An antibody Fv against a heavy-metal-associated domain

The binder covered a largely acidic, helical surface and its neighboring loops on a heavy-metal-associated domain-containing protein from Gammaproteobacteria. All structures and binding changes here were computational predictions rather than observations.

Target: MLTLKITDMTCNHCFGLINRAIKELDADAVVTADLTSRSINVQSSQSQDEILDALEEIGYPAKPESTCCSVDRSSKSQNTAN

Starting design: VH: QVQLQESGPGLVKPSETLSLTCTVSGGSKRESSRRKGWIRQPPGKGLEWIGSIYGRRSTNYNPSLKSRVTISVDTSKNQFSLKMNSMTAADTAVYYCARGQKQKPPPPGQLYSKLFGYWGQGTLVTVSS VL: QSALTQPPSVSGAPGQRVAISCTGSSANIGAGYAVHWYQQLPRTAPKLLIYGSSNRPSGVPDRFSGSQSGTSASLVITGLQPEDEADYFCQSEDNIERALVFGTGTKVTVL

Computed backbone of the complex, before any changes:
Amino acid sequence: MLTLKITDMTCNHCFGLINRAIKELDADAVVTADLTSRSINVQSSQSQDEILDALEEIGYPAKPESTCCSVDRSSKSQNTAN
Amino acid sequence: QVQLQESGPGLVKPSETLSLTCTVSGGSKRESSRRKGWIRQPPGKGLEWIGSIYGRRSTNYNPSLKSRVTISVDTSKNQFSLKMNSMTAADTAVYYCARGQKQKPPPPGQLYSKLFGYWGQGTLVTVSS
Amino acid sequence: QSALTQPPSVSGAPGQRVAISCTGSSANIGAGYAVHWYQQLPRTAPKLLIYGSSNRPSGVPDRFSGSQSGTSASLVITGLQPEDEADYFCQSEDNIERALVFGTGTKVTVL
Repeated sequence: MLTLKITDMTCNHCFGLINRAIKELDADAVVTADLTSRSINVQSSQSQDEILDALEEIGYPAKPESTCCSVDRSSKSQNTAN
Repeated sequence: QVQLQESGPGLVKPSETLSLTCTVSGGSKRESSRRKGWIRQPPGKGLEWIGSIYGRRSTNYNPSLKSRVTISVDTSKNQFSLKMNSMTAADTAVYYCARGQKQKPPPPGQLYSKLFGYWGQGTLVTVSS
Repeated sequence: QSALTQPPSVSGAPGQRVAISCTGSSANIGAGYAVHWYQQLPRTAPKLLIYGSSNRPSGVPDRFSGSQSGTSASLVITGLQPEDEADYFCQSEDNIERALVFGTGTKVTVL
């Protein structure tokens, strides 16, 4: 599950375009939006960078958001890196 | 900075298969995810879209050519290729490779449509015995 | 053979205004798909001139403008210059053919 901030996603029309672009990249992707936070959750077999590039191409640049206790919390994982 | 270069034969015999390669230089870190395509132009005539590839495997082809066209990507070489079977004299044309460009979001009531912002210089392919 | 229809040629004197129409159908322009324009100078590759109906890429002079309404689009060149003599192609998508479609092309001649 990938969470992306899309500052320019202000309405359902914007989300419709975003969803279409991701589905063209991965027809099996599942995309949900929160217009209040201007964020999306993406479930896809495509990499984060591929999704970010697709959104940039259509004019909706996105940034990854840290999810609590996820990859950004890898310092705890380093304690177990044996 | 993004530059595209077609490579392949200038002459193809009738019924044979055309193979063209496009090399992308100066591309982004994620060049493999950029939309890529092939377009052709018979001498003195208009442009005809052949097909596109988006990401690694999302292909879309001109319905009139679909049965004999394959577009593929070699991400390790920043290349993408066109294969077109069963060439005839009617396929004589300049062949362009091309790559997408970022767009502004369309206003309400309009849908974005795919485009090509970067083009190779083209390579003439003549189909002749 | 889906193509967007353009006049075969238009002409104008330097400084004049010329307009190029691009006519589609309810399957493409009429469905809301944005129209793009390409300029092809003699013996060169096409160059993106206008995208998303009316946006100019960096480096394109503001004497080039585009619009789109209904099933049609238009490219307007004001202050026509000798270097504008070229072929111009519109392009959109078609949701029935599921294809990209180019216009038939227009030769602009500067008198």

Numbering runs sequentially along each chain, and binder residues are marked heavy or light. Initially, heavy CDR-H1 faced target Asp49, Asp53 and Glu57, CDR-H2 lay over Leu25 and Ala54, and CDR-H3 reached Leu17, Arg20, Glu24 and the stretch from Glu57 to Tyr60. The light chain met Arg20. Each candidate was compared with the baseline, the best design so far, and its swaps were kept only if it came out ahead.

The first candidate swapped heavy arginine 30 to lysine in CDR-H1 and heavy tyrosine 112 to lysine in CDR-H3. It was predicted to bind far worse. The arginine had rested against target Asp49 and Asp53, while the tyrosine covered Arg20 and Ile58 and hydrogen-bonded to Glu24. No reliable placement emerged. Burying lysine's charge near Arg20 could be costly, but neither swap was isolated.

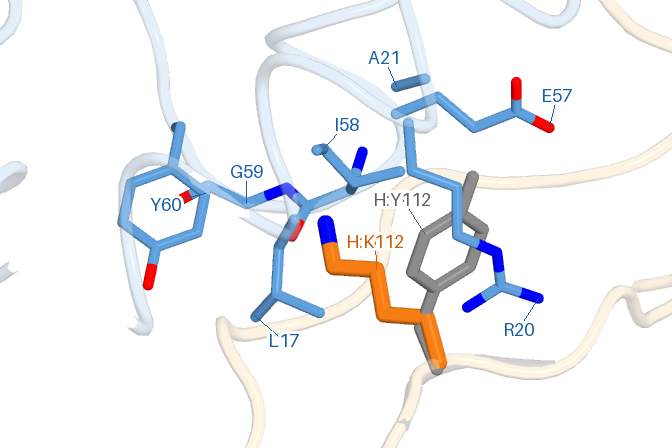
Heavy tyrosine 112 to lysine, laid onto the earlier pose near target Leu17, Arg20 and Ile58, with the old side chain gray, the new orange and target residues blue. Only one of the repeated predictions is pictured each time, with dashes for its possible hydrogen bonds; some don't hold up in repeat predictions, and the text doesn't count them.

Swapping heavy glutamine 110 to phenylalanine and light tyrosine 33 to tryptophan left predicted binding about the same. The phenylalanine only grazed target His13 and Leu17, and the CDR-L1 tryptophan leaned on Arg20 as tyrosine had. Nearby backbone hydrogen bonds to His13 and Arg20 disappeared, as did an unfavorable approach of heavy Lys114 to Arg20.

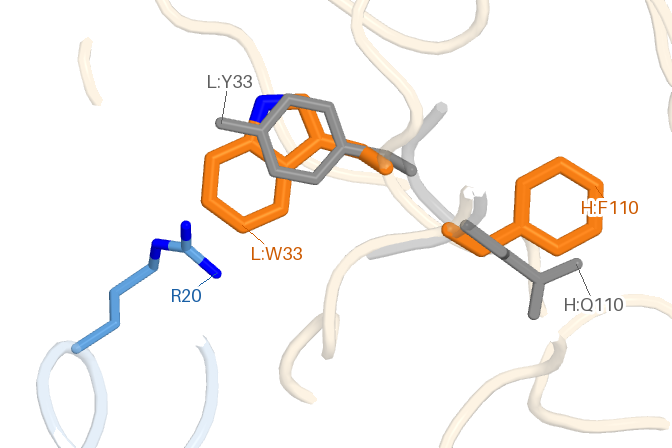
Heavy glutamine 110 to phenylalanine and light tyrosine 33 to tryptophan, with target Arg20.

Heavy leucine 111 to phenylalanine was predicted to be tolerated, without gain. Leucine had skimmed target Leu17 and Arg20, whereas the ring settled against Leu17. This added hydrophobic contact apparently counted for little.

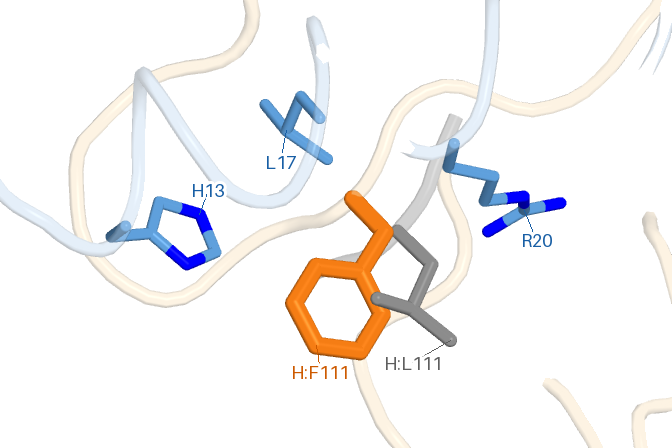
Heavy leucine 111 to phenylalanine, with target His13, Leu17 and Arg20.

A candidate combining heavy serine 33 to lysine with heavy glutamine 101 to asparagine came out level in the prediction. Lysine replaced serine's hydrogen bond to target Asp53 with a salt bridge, while heavy position 101 stayed at the fringe of Glu57. Losses elsewhere, including the salt bridge from light Glu93 to Arg20, may have offset the new pairing.

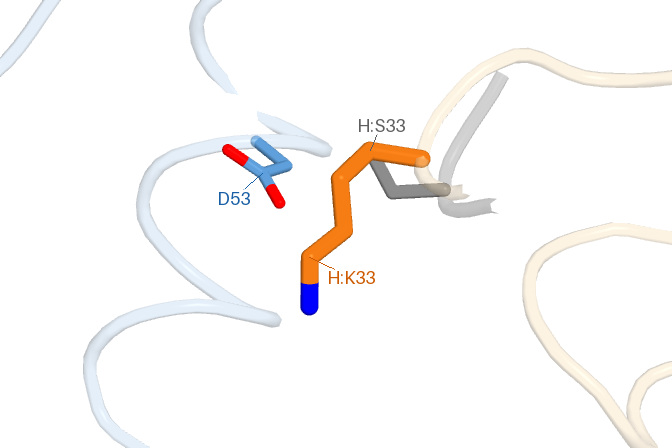
Heavy serine 33 to lysine beside target Asp53, with the old binder laid onto the new pose.

With heavy arginine 34 swapped to glycine, the modelled interaction hardly changed. The arginine had only brushed target Asp53 and Glu56, so there was probably little to lose in this pose. Heavy Ser58 gained contact with Leu25, and heavy Pro107 lost its backbone hydrogen bond to His13.

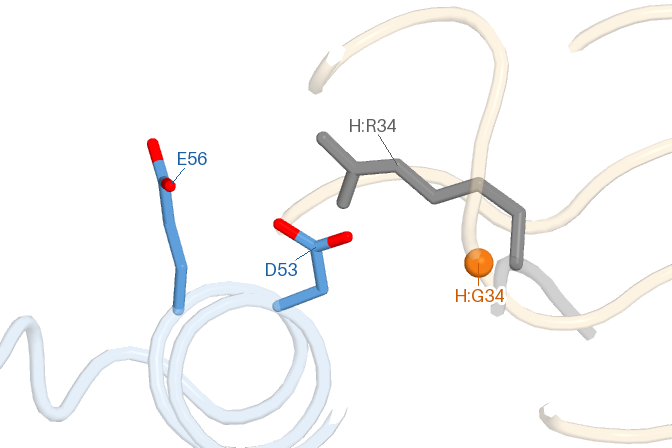
Heavy arginine 34 to glycine, with target Asp53 and Glu56.

Heavy lysine 102 to methionine and heavy tyrosine 112 to tryptophan were together predicted to strengthen binding, and became the baseline. Methionine lay against target Glu56, which lysine had scarcely reached. Tryptophan gave up tyrosine's hydrogen bonds to Arg20 and Glu24 and rested on Glu57 and Ile58. Closer packing may have outweighed those polar contacts, though the credit could not be divided.

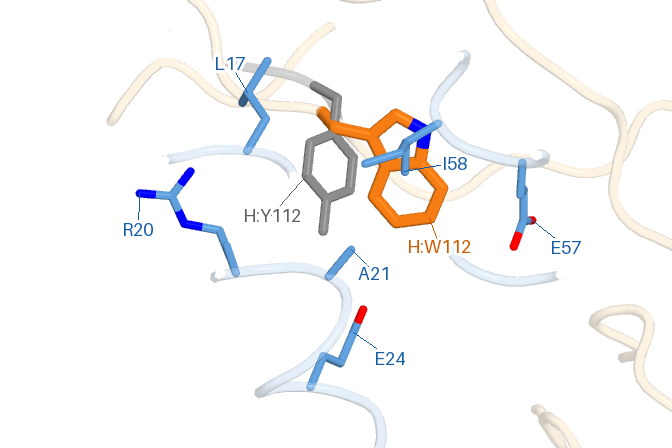
Heavy tyrosine 112 to tryptophan, with target Arg20, Glu24, Glu57 and Ile58.

The modelled interaction got stronger when heavy tryptophan 112 was swapped to proline, which was carried forward. Proline kept the contact with target Ile58 and exchanged Glu57 for Leu17. Heavy Gln103 rearranged its hydrogen bonds to engage the backbones of Glu56 and Glu57. Proline restricts its own backbone, so it may have shaped CDR-H3 while fitting this nonpolar patch.

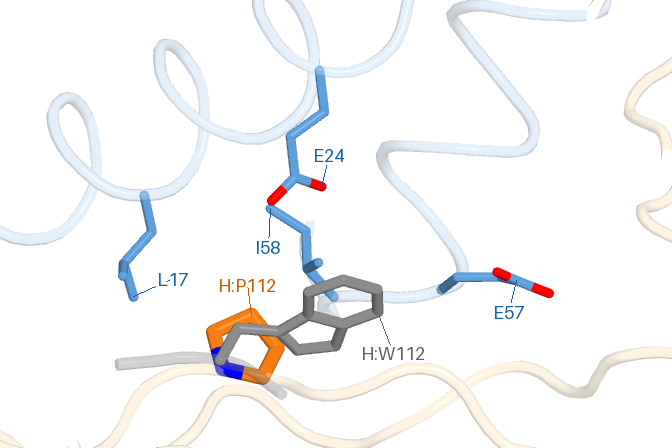
Heavy tryptophan 112 to proline, with target Leu17, Glu57 and Ile58.

Heavy proline 112 to leucine was predicted to be severely damaging. Where proline had nestled against target Leu17 and Ile58, the candidate had no dependable pose. Leucine is also nonpolar, and larger aromatics had been accommodated, so shape or loop conformation seemed more important than hydrophobicity or size alone.

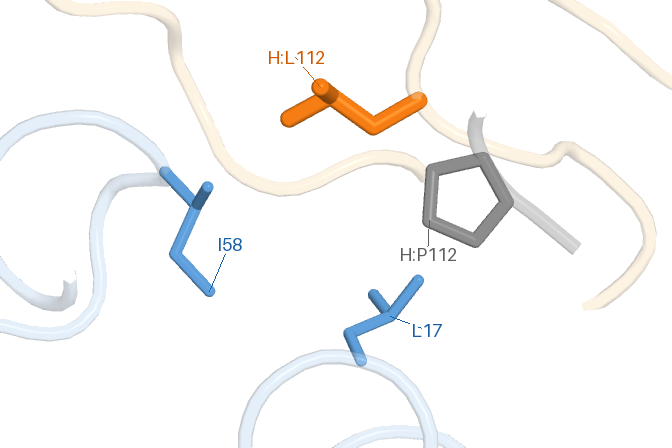
Heavy proline 112 to leucine, with target Leu17 and Ile58.

Swapping heavy arginine 30 to tryptophan and heavy lysine 104 to isoleucine put the candidate far behind in the prediction. Arginine had by now been touching target Asp49 and Leu52 and forming salt bridges with Asp53 and Glu56; tryptophan retained only Asp49. Heavy Ser33 also lost its hydrogen bond to Asp53, while heavy position 104 remained peripheral. Lost charge pairing was a plausible cause, although both swaps removed a positive charge.

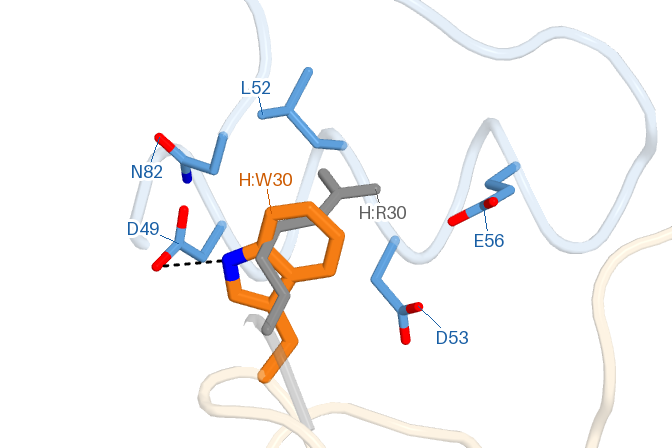
Heavy arginine 30 to tryptophan, with target Asp49, Leu52, Asp53 and Glu56.

Heavy proline 105 to lysine was predicted to be advantageous and joined the baseline. Proline had touched target Gly59 and Tyr60, and lysine held only Tyr60. The contacts did not explain the gain, though a flexible, positive side chain might suit a loop with Asp8 nearby.

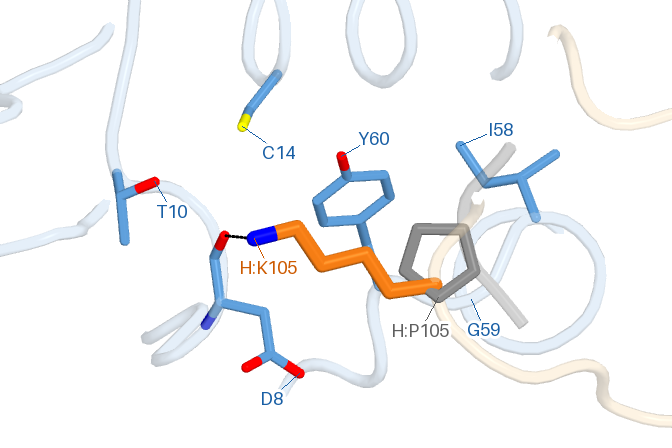
Heavy proline 105 to lysine, with target Asp8, Gly59 and Tyr60.

The modelled interaction got weaker with heavy lysine 105 swapped to valine. Valine touched both target Gly59 and Tyr60, much as proline had. Both are short and uncharged, suggesting that reach or charge mattered more here than the extra contact.

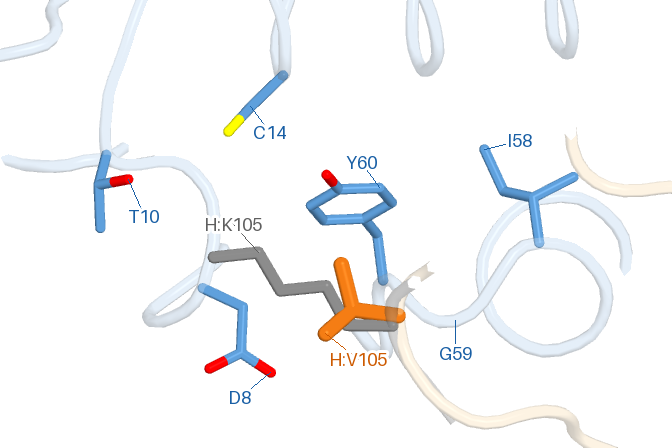
Heavy lysine 105 to valine, with target Asp8, Gly59 and Tyr60.

Heavy serine 33 to lysine, paired with heavy leucine 111 to glutamate, was predicted to weaken binding sharply. Serine had sat against target Asp49 and Glu50 and hydrogen-bonded to Asp53, while leucine skirted Leu17 and Arg20. The new complex could not be placed with confidence. Glutamate may have been unwelcome beside Leu17, or lysine may no longer have fitted this baseline.

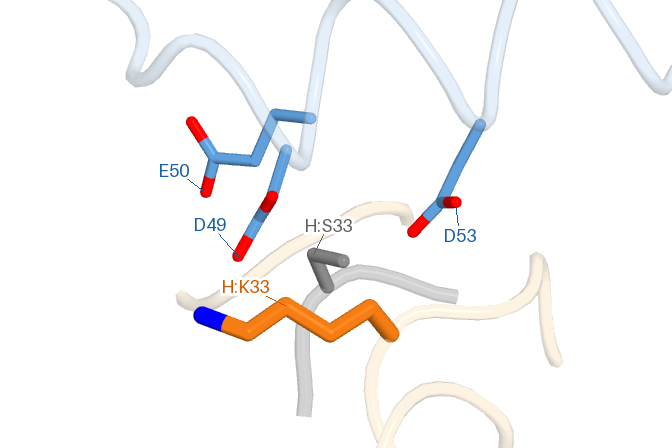
Heavy serine 33 to lysine, with target Asp49, Glu50 and Asp53.

The candidate with heavy lysine 105 to valine and heavy leucine 111 to phenylalanine was predicted to bind worse. Valine again met target Gly59 and Tyr60, and phenylalanine met Leu17. This matched the separate swaps: the ring did not compensate for losing lysine.

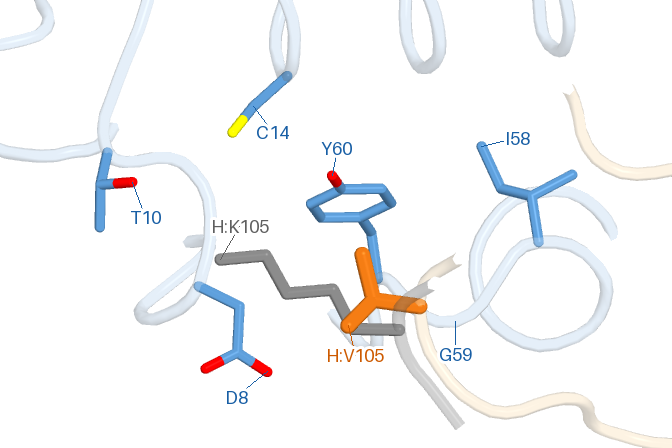
Heavy lysine 105 to valine, with target Asp8, Gly59 and Tyr60.

Heavy serine 33 to lysine together with heavy glutamine 103 to tyrosine came out far behind in the prediction. Lysine touched only target Glu50, losing serine's bond to Asp53. Tyrosine leaned on Ile58 and made a backbone hydrogen bond with Glu57, but lacked glutamine's side-chain bond there and its backbone bond with Glu56. Heavy Arg30 and Arg34 also lost contacts. A new salt bridge from heavy Arg35 to Glu24 apparently could not offset the rearrangement.

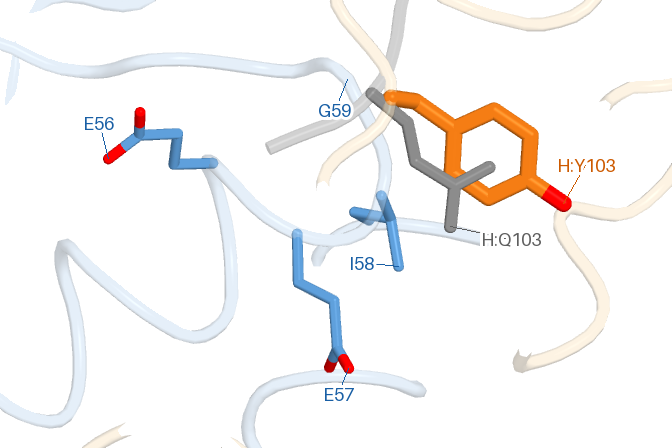
Heavy glutamine 103 to tyrosine, with target Glu56, Glu57 and Ile58.

Swapping heavy serine 33 to alanine and heavy tyrosine 54 to glutamine was predicted to strengthen binding, and both entered the baseline. Alanine sat against target Glu50 and Asp53 without serine's hydrogen bond. Glutamine, in CDR-H2, kept Leu25 but released Ala54. Heavy Ser58 gained a hydrogen bond to the Glu24 backbone, while heavy Arg30 lost its salt bridge to Asp53. Smaller side chains may have eased the fit, but neither was tested alone.

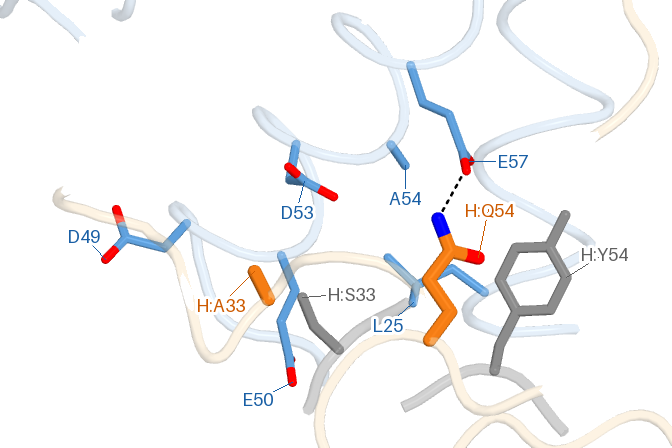
Heavy serine 33 to alanine and heavy tyrosine 54 to glutamine, with target Leu25, Glu50, Asp53 and Ala54.

Heavy lysine 105 to arginine made no clear difference to predicted binding. Lysine now reached target Asp8, Gly59 and Tyr60, and arginine kept these contacts while adding a salt bridge to Asp8. Either long, positive side chain seemed to serve.

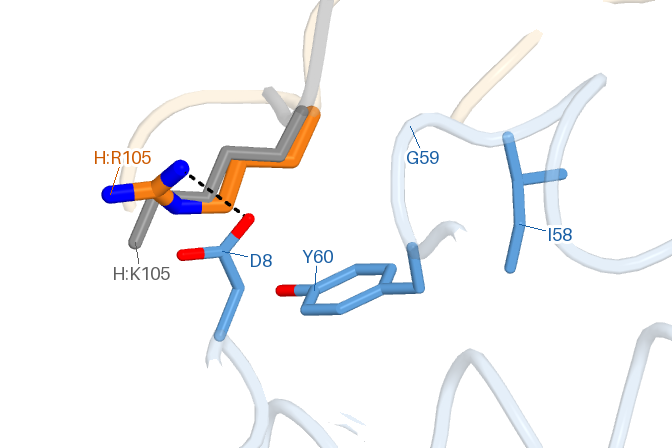
Heavy lysine 105 to arginine, with target Asp8, Gly59 and Tyr60.

Heavy glutamine 103 to threonine with light tyrosine 33 to aspartate was predicted to bind far worse. Glutamine had hydrogen-bonded to the target Glu57 backbone, while the tyrosine had no persistent contact. The resulting pose was uncertain. Threonine may have been too short, although added negative charge could also have hurt.

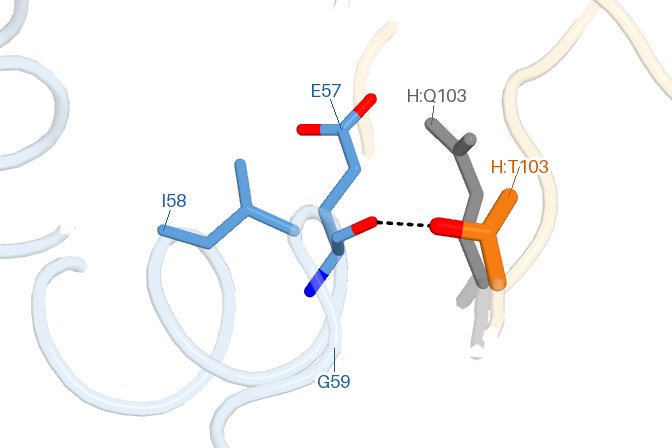
Heavy glutamine 103 to threonine, with target Glu57, Ile58 and Gly59.

Swapping heavy serine 28 to glutamate and heavy lysine 104 to serine left the candidate behind in the prediction. Heavy position 28 made no lasting contact either way, and 104 still only grazed target Ile58 and Gly59. Neighbors even gained hydrogen bonds, so contacts did not explain the loss. A more negative binder may have been less attracted to this acidic surface.

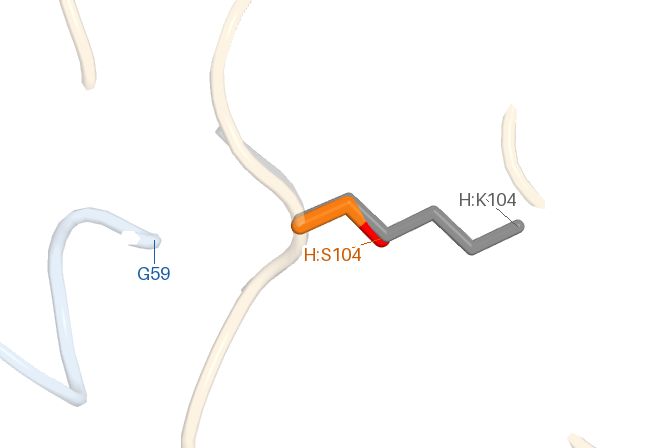
Heavy lysine 104 to serine, with target Gly59.

The best design carried heavy Ala33, Gln54, Met102, Lys105 and Pro112. It had a confidently modelled interface and was predicted to bind far better than the start.

Final design: VH: QVQLQESGPGLVKPSETLSLTCTVSGGSKRESARRKGWIRQPPGKGLEWIGSIQGRRSTNYNPSLKSRVTISVDTSKNQFSLKMNSMTAADTAVYYCARGQMQKKPPPGQLPSKLFGYWGQGTLVTVSS VL: QSALTQPPSVSGAPGQRVAISCTGSSANIGAGYAVHWYQQLPRTAPKLLIYGSSNRPSGVPDRFSGSQSGTSASLVITGLQPEDEADYFCQSEDNIERALVFGTGTKVTVL

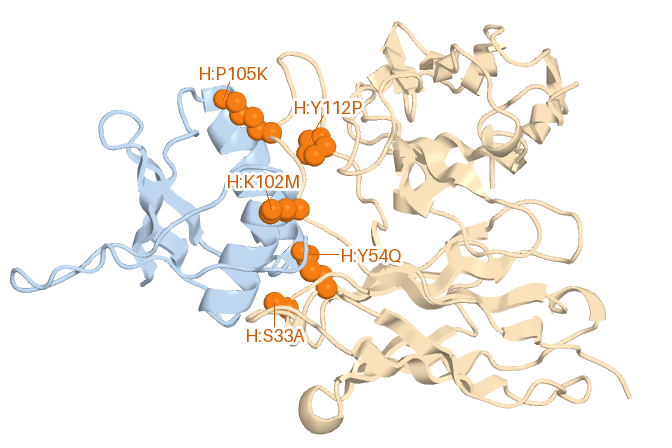
The final complex, with the target pale blue, the binder pale orange and side chains that differ from the start as orange spheres.

Overall, the predictions favored positive side chains facing the target's acidic residues: heavy Arg30 and Arg34 at Glu56, Arg34 also at Asp53, Arg35 at Glu57, and Lys114 at Glu24. Of these, Arg34 had been dispensable in the earlier pose. The clearest single-swap preferences were heavy Pro112 against target Leu17 and Ile58, and lysine or arginine at heavy 105 beside Asp8 and Tyr60. Heavy Gln103 supplied a hydrogen bond to the Glu57 backbone. A small heavy Ala33 by Glu50 and Asp53, Gln54 over Leu25 and Met102 against Glu56 were favored as parts of pairs.

The predictions argued against leucine at heavy 112 and valine at heavy 105. Less certainly, since the swaps came in pairs, they disfavored replacing heavy Arg30, Gln103 or Lys104, or adding acidic residues. Extra aromatic bulk at the interface's edge brought no predicted gain.